User: The target is a DUF4826 family protein from Gammaproteobacteria, and the binder is a 71-residue miniprotein. None of the binders discussed here has been made or tested; their structures and their effects on binding are all computed.
Target sequence: MNSEVNVQNVKIRDPKIDDNREWIMKEKANLMKYCKNKDLGADKLLDEKYAGLAPFFALWAVENRSERKKYWVITGDLPNDHLPYDVANHPRDALKHFSMVWQMKAEKLQVKLENKELSIGTPEQQETMIALLRDRAENIYSLAAEDAIWQEN
Starting binder, the first current lead: MDEEEILKELREALAKLQFIIFGKVVELSPEVFRRVKKIAIKMFLSRYKAAGMSEEEYKKLLKILEKLMEQ

Predicted structure:
Amino acid sequence: MNSEVNVQNVKIRDPKIDDNREWIMKEKANLMKYCKNKDLGADKLLDEKYAGLAPFFALWAVENRSERKKYWVITGDLPNDHLPYDVANHPRDALKHFSMVWQMKAEKLQVKLENKELSIGTPEQQETMIALLRDRAENIYSLAAEDAIWQEN
Amino acid sequence: MDEEEILKELREALAKLQFIIFGKVVELSPEVFRRVKKIAIKMFLSRYKAAGMSEEEYKKLLKILEKLMEQ
């Protein structure tokens, strides 16, 4: 299974991006590693769907062409994660869906913590991880909700 | 954890802050950029919270960063 993505397939053409080109290339390598580790079979990057806040996170759309499956993938200082592509048509909506999923996961983890059903880490570590997940959901939603940064023709 | 090094790393990251969509940098008004910067600071601090930063250290750092956001 080949998950290699050619750098030339990333449509980052704005010369102002030069300040962050190295970071974006590093995040692309992180994307490839994540896709391999999750066995997504991704072999194509959908450049026209890219969104990101450099140097903090990048949102990618990838495709497994042989299985005709596509995914949204988020990388960066946030937890790497993915969702089925059909949850959203636009990166803005994909970010809202990641936020919703992380919020729901945090609520489920909180219930398990209160019932002492979590087996990894100390209770304090578990509380910290849950709080971090909520923070990430709130921060990503705040960015997705900022109308002014998403305005297009 | 050295507070001065954290602030230096944050200042360097914020100096490079860019919102990119469809391969283009989005030009942001100063007011919008300030709001995006506040979100970026919260994202940055989440990493150090995971590394075991005390609540007291977090609150102190947050106050310093709020002043940076006013610049």
């Amino acid at each position: 299974m080949n998950s290699e993505v050619n750098v030339q397939n990333v449509k980052i053409r704005d010369p102002k991006i030069d300040d962050n080109r190295e970071w974006i290339m590093k995040e692309k390598a992180n994307l490839m590693k994540y896709c391999k580790n999750k066995d997504l079979g991704a072999d194509k990057l959908l450049d026209e769907k890219y969104a990101g806040l450099a140097p903090f996170f990048a949102l990618w759309a990838v495709e497994n062409r042989s299985e005709r499956k596509k995914y949204w993938v988020i990388t960066g200082d946030l937890p790497n994660d993915h969702l089925p592509y059909d949850v959203a048509n636009h990166p803005r909506d994909a970010l809202k869906h990641f936020s919703m999923v992380w919020q729901m996961k945090a609520e489920k983890l909180q219930v398990k913590l209160e019932n002492k059903e979590l087996s990894i880490g100390t209770p304090e570590q578990q509380e910290t991880m849950i709080a971090l997940l909520r923070d990430r959901a709130e921060n990503i939603y705040s960015l997705a909700a900022e109308d002014a940064i998403w305005q297009e023709n | 954890m050295d507070e001065e090094e954290i602030l230096k790393e944050l200042r360097e990251a914020l100096a490079k802050l860019q919102f990119i969509i469809f391969g283009k940098v989005v030009e942001l008004s100063p007011e919008v950029f300030r709001r995006v910067k506040k979100i970026a600071i919260k994202m940055f601090l989440s990493r150090y919270k995971a590394a075991g930063m005390s609540e007291e250290e977090y609150k102190k750092l947050l106050k310093i960063l709020e002043k940076l956001m006013e610049q």
The first design makes two edits: V26F in a binder loop and I39L in its second helix. Is this variant predicted to be worse at binding the target than the current lead?

Advisor: Yes, it is predicted to be worse, so the lead stays as it was. I39 packs against target N139, S142 and L143; L39 keeps N139 and L143 but loses S142. V26 packs on target I149, while F26 only grazes I149, Q151 and E152. Perhaps the larger ring finds no good surface at 26, but the edits came together and can't be separated.

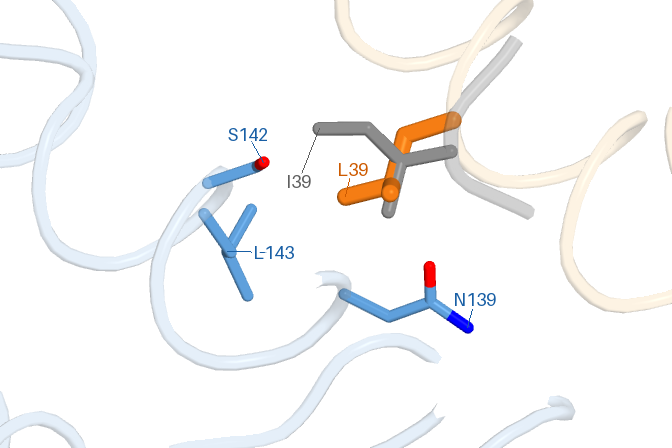
I39L beside target N139, S142 and L143, with the old side chain in gray, the new one in orange and the target's residues in blue. Throughout, dashed lines are the polar contacts of just the one model drawn; the discussion ignores those that don't recur across predictions.

User: Next, I20T in the binder's edge strand, with F33L in helix 2. Does this pair favour predicted binding or disfavour it?

Advisor: Neither, it seems; the prediction is about level, and the lead is kept. I20 packs on target I17 and Y50, and its backbone pairs with G52. T20 gives up I17 but keeps Y50 and the backbone pairing. That pairing doesn't depend on the side chain, which may be why the swap is tolerated. Residue 33 has no steady target contact before or after.

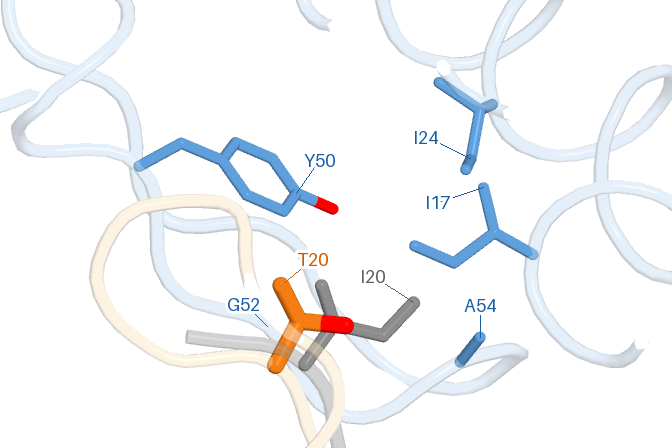
I20T beside target I17, Y50 and G52.

User: Now Q18Y, in the same strand, and I39S in helix 2. Would this variant be predicted to outcompete the current lead for the target?

Advisor: No, plausibly it would lose, and by a large predicted margin. The lead stands. Q18 hydrogen-bonds to target N20 and to the backbone of K16, and its own backbone pairs with A54. I39 packs on N139, S142 and L143. The variant's predicted pose is too uncertain to read new contacts from. Serine is small and polar, so it probably can't replace isoleucine's greasy contact, but how much each edit costs is unknown.

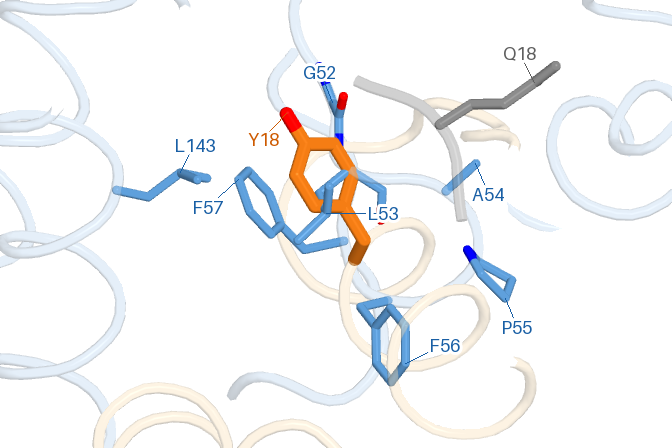
Q18Y, laid onto the earlier design's pose, near target L53, A54 and F56.

User: The next design has K16Y at the end of helix 1 and V25N in a loop. Relative to the current lead, would it be expected to raise or lower binding to the target?

Advisor: Lower it, most likely, so neither edit is kept. Y16 retains the backbone hydrogen bond to target N20 and adds packing and a hydrogen bond with D19. V25 packs on target D14, K16 and I17, with a backbone hydrogen bond to D14; N25 holds none of this. Polar asparagine probably suits that contact less well than valine, though the drop can't be pinned on either edit.

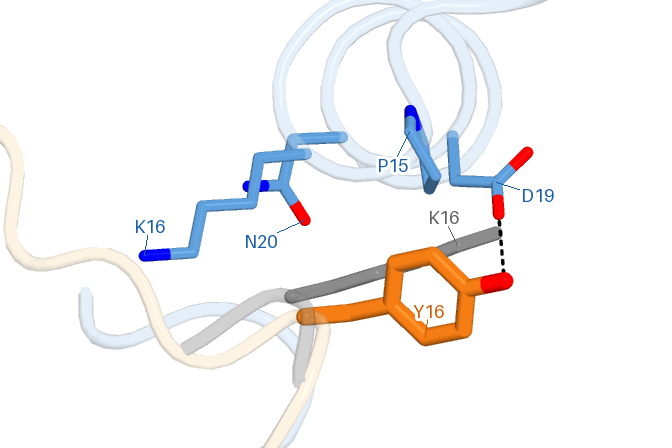
K16Y beside target D19 and N20.

User: K24R is a single edit in the loop after the strand. Is it predicted to be worse than the current lead?

Advisor: No, it is predicted to be equivalent, and K24 stays. The lysine only brushes target D14, and the arginine makes no steady contact. Both are positively charged and sit at the margin of the interface, so little probably changes.

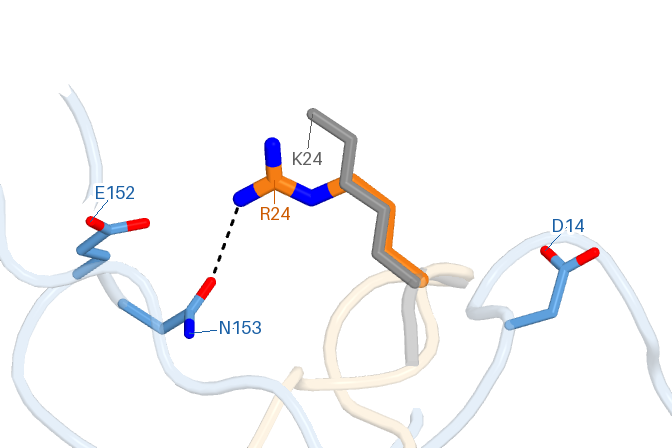
K24R near target D14, E152 and N153.

User: Then I21N in the strand and V25P in the loop. Does the pair favour predicted binding or disfavour it?

Advisor: Neither, it seems; the lead is unchanged. N21 still packs on target W150, as I21 does. P25, like N25 earlier, loses V25's contacts with D14, K16 and I17, yet here the prediction holds level. So losing those contacts needn't be costly by itself, unless I21N offsets it. The contacts don't settle which.

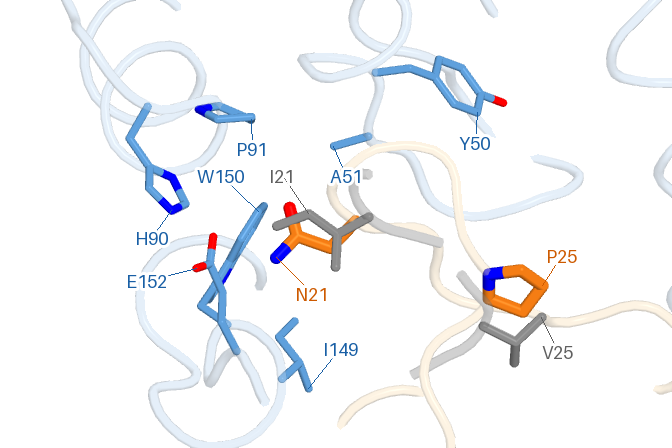
I21N and V25P near target A51, I149 and W150.

User: K42E reverses a charge in helix 2. Would this variant be predicted to outcompete the current lead?

Advisor: Yes, plausibly it would, so K42E is carried forward. K42 barely reaches target N139; E42 touches N139 and R136 just as lightly. A negative charge probably suits the neighbourhood of positively charged R136 better than lysine does. Nearby, M43 now packs on R136, although binder R47 loses its salt bridge with target D77. As a lone edit, K42E accounts for the predicted gain.

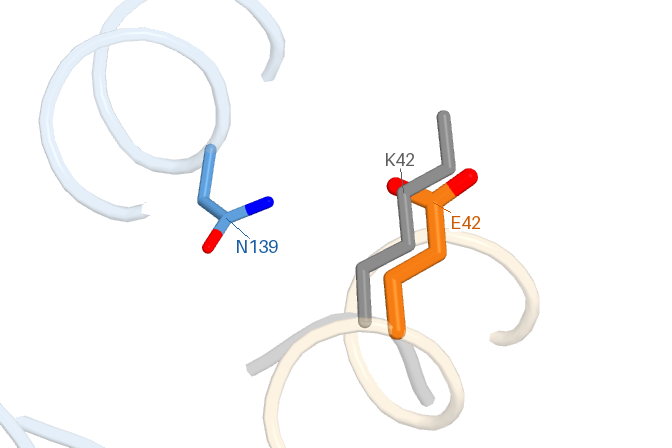
K42E beside target N139.

User: With E42 in place, Q71H changes the binder's last residue. Relative to the current lead, would it be expected to raise or lower binding?

Advisor: Neither; it would likely leave binding unchanged, and Q71 stays. Q71's backbone hydrogen-bonds to target K108, and H71 has no steady contact. That bond seems to matter little to the prediction, perhaps because it sits at the chain's very end.

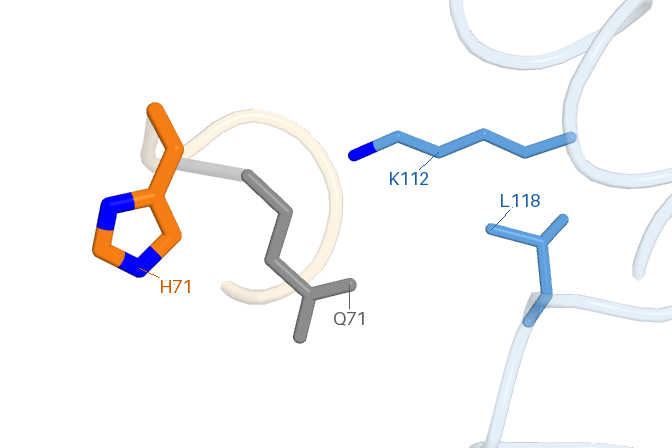
Q71H near target K112 and L118.

User: L65R is in helix 3. Is this variant predicted to be worse than the current lead?

Advisor: Yes, it is predicted to be worse, and L65 is retained. The leucine packs on target P79, M129 and L133, and the arginine makes no steady contact. Neighbouring L62 also loses L78 and P79. A charged side chain is probably a poor match for this greasy patch.

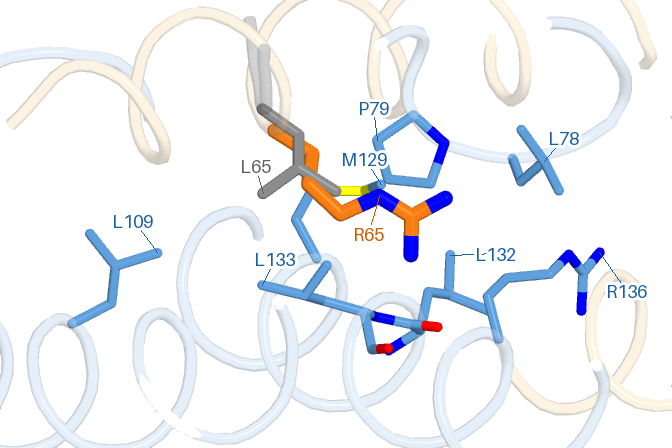
L65R near target P79, M129 and L133.

User: Next come A13V in helix 1 and I21R in the strand. Does the pair favour predicted binding or disfavour it?

Advisor: It favours it, and both edits join K42E in the current lead. A13 packs on target F56; V13 reaches P55 as well. I21 packs on I149, W150 and N153, while R21 packs on A51 and W150. The R47 salt bridge with D77 also returns. Valine's extra greasy surface probably suits P55 and F56, but the pair was never split, so the credit is shared.

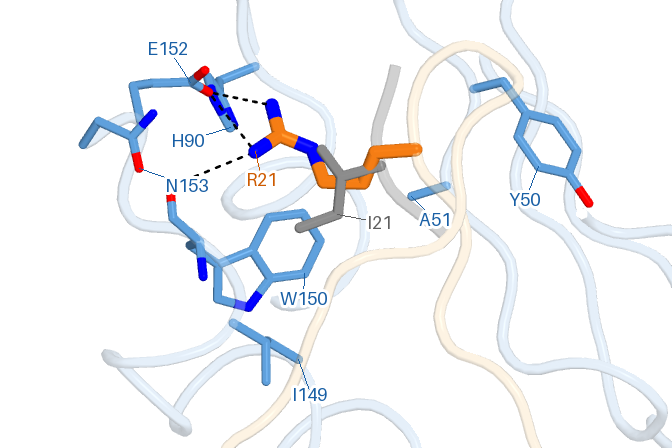
I21R beside target A51, I149, W150 and N153.

User: L68Y is in helix 3. Would it be predicted to outcompete the current lead?

Advisor: No, plausibly it would lose, so L68 stays. L68 packs on target L109, I120 and M129. Y68 keeps all three, adds L118, and its side chain hydrogen-bonds to the backbone of S119 and I120. The contact list improves while the prediction drops, so contacts don't explain this one. The larger, more polar side chain may simply fit less comfortably.

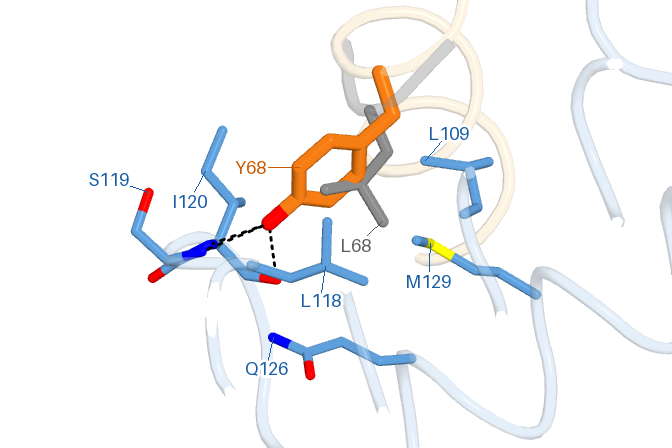
L68Y beside target L109, L118, S119, I120 and M129.

User: Now L17E, in the loop leading into the strand, and S29V in a later loop. Relative to the current lead, would they be expected to raise or lower binding?

Advisor: Lower it, most likely, and by a lot; neither is kept. L17 packs on target L53 and F56, but E17 holds only L53. Residue 29 has no steady contact either way. A negative charge probably sits badly in such a greasy spot, which makes L17E the likelier culprit, though not a proven one.

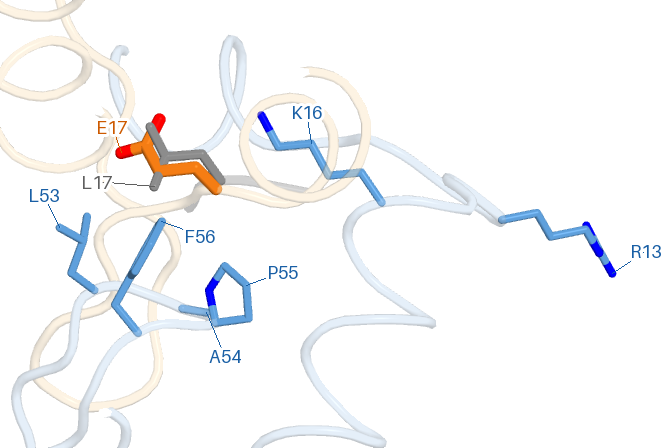
L17E near target L53, P55 and F56.

User: A40L enlarges a small side chain in the middle of helix 2. Is it predicted to be worse than the current lead?

Advisor: Yes, far worse, by the prediction, and A40 remains. Both alanine and leucine pack on target F56, but with leucine the whole predicted pose shifts, and F19 loses its contacts with target A51 and L143. The likely reason is size: there seems to be little room for more bulk here.

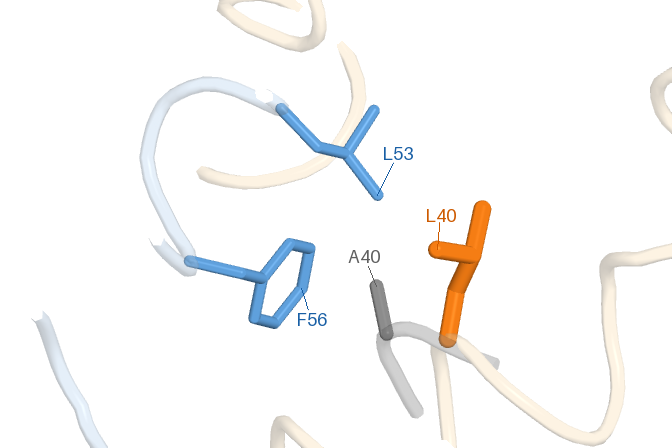
A40L beside target L53 and F56.

User: The next design combines L14M in helix 1 with E66L in helix 3. Does it favour predicted binding or disfavour it?

Advisor: It disfavours it, so the lead is unaltered. M14 gains packing on target F56, where L14 had no steady contact. E66 packs on P79 and N80, and its side chain hydrogen-bonds to N80's backbone; L66 loses all of that. Binder Y58 also loses its contacts with D77 and R136. Leucine can't replace glutamate's hydrogen bond, a plausible reason for the drop, but the edits weren't tested apart.

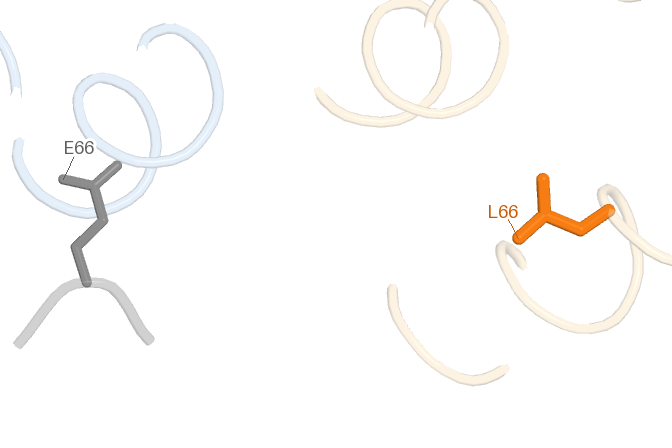
E66L, with the old binder laid onto the new pose and no target residue close enough to be drawn.

User: E27A removes a charge from a loop. Would this variant be predicted to outcompete the current lead?

Advisor: Plausibly not; they look evenly matched, and E27 stays. In the starting design E27 forms a salt bridge with target K16, but in the current lead it has no steady contact, and neither does A27. With nothing to lose there, a level prediction makes sense.

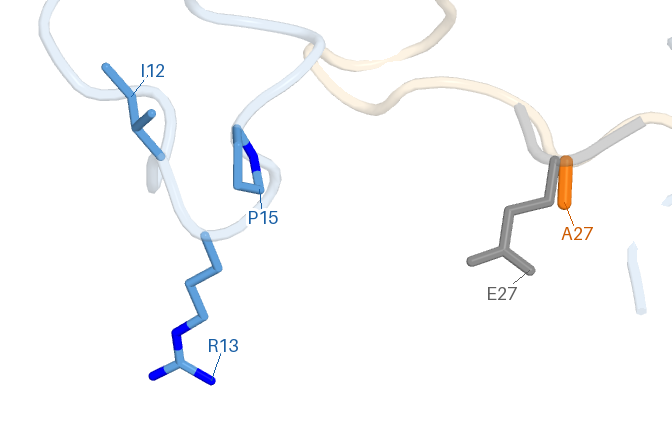
E27A near target I12, R13 and P15.

User: V32F is near the start of helix 2. Relative to the current lead, would it be expected to raise or lower binding?

Advisor: Lower it, most likely, so V32 is kept. V32 packs on target E146 and A148; F32 keeps only A148. Binder F19 and R21 both lose their packing on target A51. Phenylalanine is probably too bulky for this site.

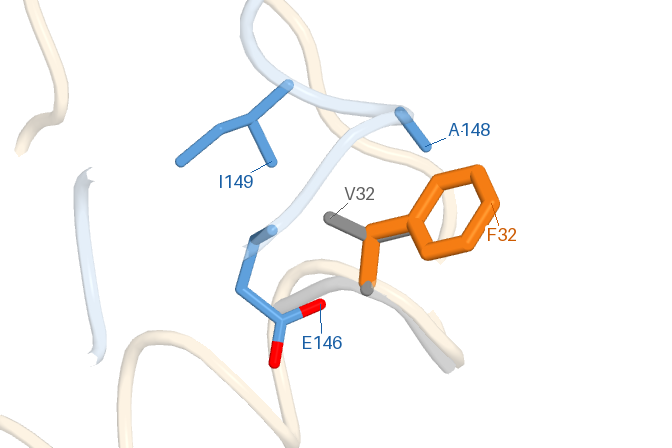
V32F beside target E146, A148 and I149.

User: Then P30G, at the start of helix 2, and Y58H in helix 3. Is this variant predicted to be worse than the current lead?

Advisor: Yes, it is predicted to be worse, and neither edit is adopted. Y58 packs on target D77 and L132, and its side chain hydrogen-bonds to R136 and to D77's backbone. H58 keeps L132 and a hydrogen bond to D77 but loses R136. Histidine's smaller ring may not cover the same ground. Residue 30 touches nothing steadily in either version, though its edit could still matter to the fold.

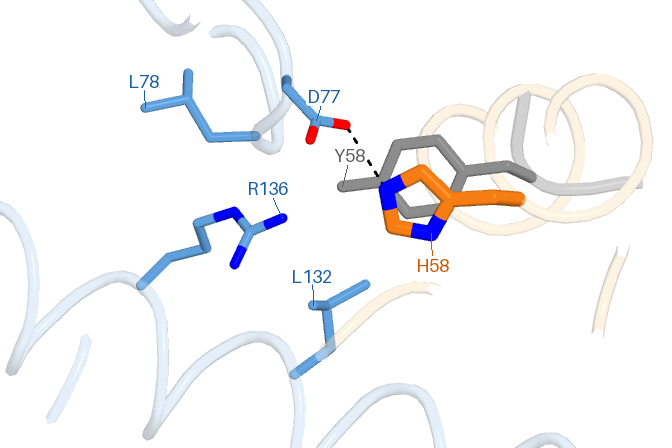
Y58H beside target D77, L132 and R136.

User: F19R is in the middle of the strand, paired with F33M in helix 2. Does the pair favour predicted binding or disfavour it?

Advisor: It disfavours it strongly, and the lead holds. F19 packs on target A51, G52, L143, I149 and W150. R19 keeps only I149, adding a side-chain hydrogen bond to its backbone. Residue 33 has no steady contact before or after, so F19R is the likelier cause: a charged side chain probably can't replace a greasy ring there.

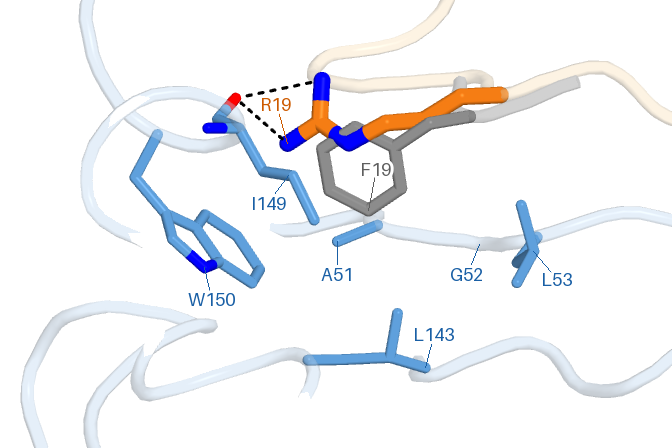
F19R beside target A51, G52, L143, I149 and W150.

User: Which design comes out best overall, and how does it compare with the start?

Advisor: The best is the current lead, which carries K42E, A13V and I21R. It is predicted to bind far better than the starting design, with a confident predicted interface.
Final binder: MDEEEILKELREVLAKLQFIRFGKVVELSPEVFRRVKKIAIEMFLSRYKAAGMSEEEYKKLLKILEKLMEQ

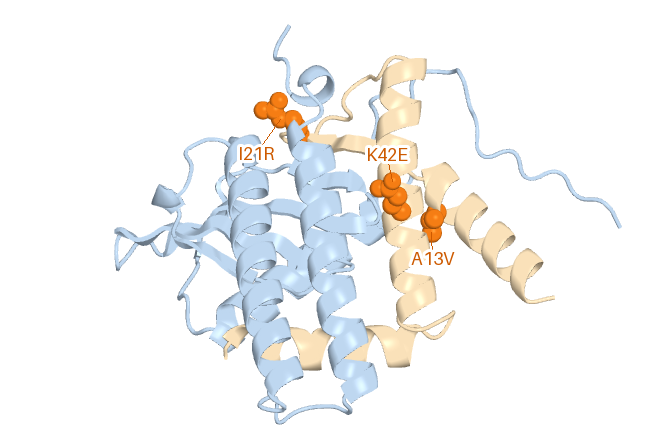
The whole final complex, with the target in pale blue, the binder in pale orange and the side chains that differ from the start as orange spheres.

User: So what does this target want from a binder?

Advisor: The predictions favor a greasy core with polar contacts around it. At binder position 19, keep phenylalanine against target A51, G52, L143, I149 and W150. At 17, keep leucine against L53 and F56. Charge at either position came with a large predicted loss, though each time alongside a second edit.

Size matters as much as greasiness. Position 40 wants a small alanine beside F56, and 32 wants valine rather than phenylalanine; both were tested alone. In helix 3, leucine is favored at 65, where arginine loses the greasy patch, and at 68, where tyrosine fares worse despite extra contacts. Isoleucine at 39 looks worth keeping, but its replacements always came with other edits.

Around that core, glutamate at 42 is favored near R136, on the evidence of a lone edit. Valine at 13, beside P55 and F56, and arginine at 21, against A51 and W150, are favored as a pair. Y58, near D77 and R136, and E66, at N80, also look worth keeping, with less certainty because their edits were paired.

Positions 24, 27 and 71 tolerated their single edits, so they offer freedom rather than gain. Above all, avoid putting charge into the greasy core or bulk where the fit is tight, and don't assume that more contacts mean stronger predicted binding.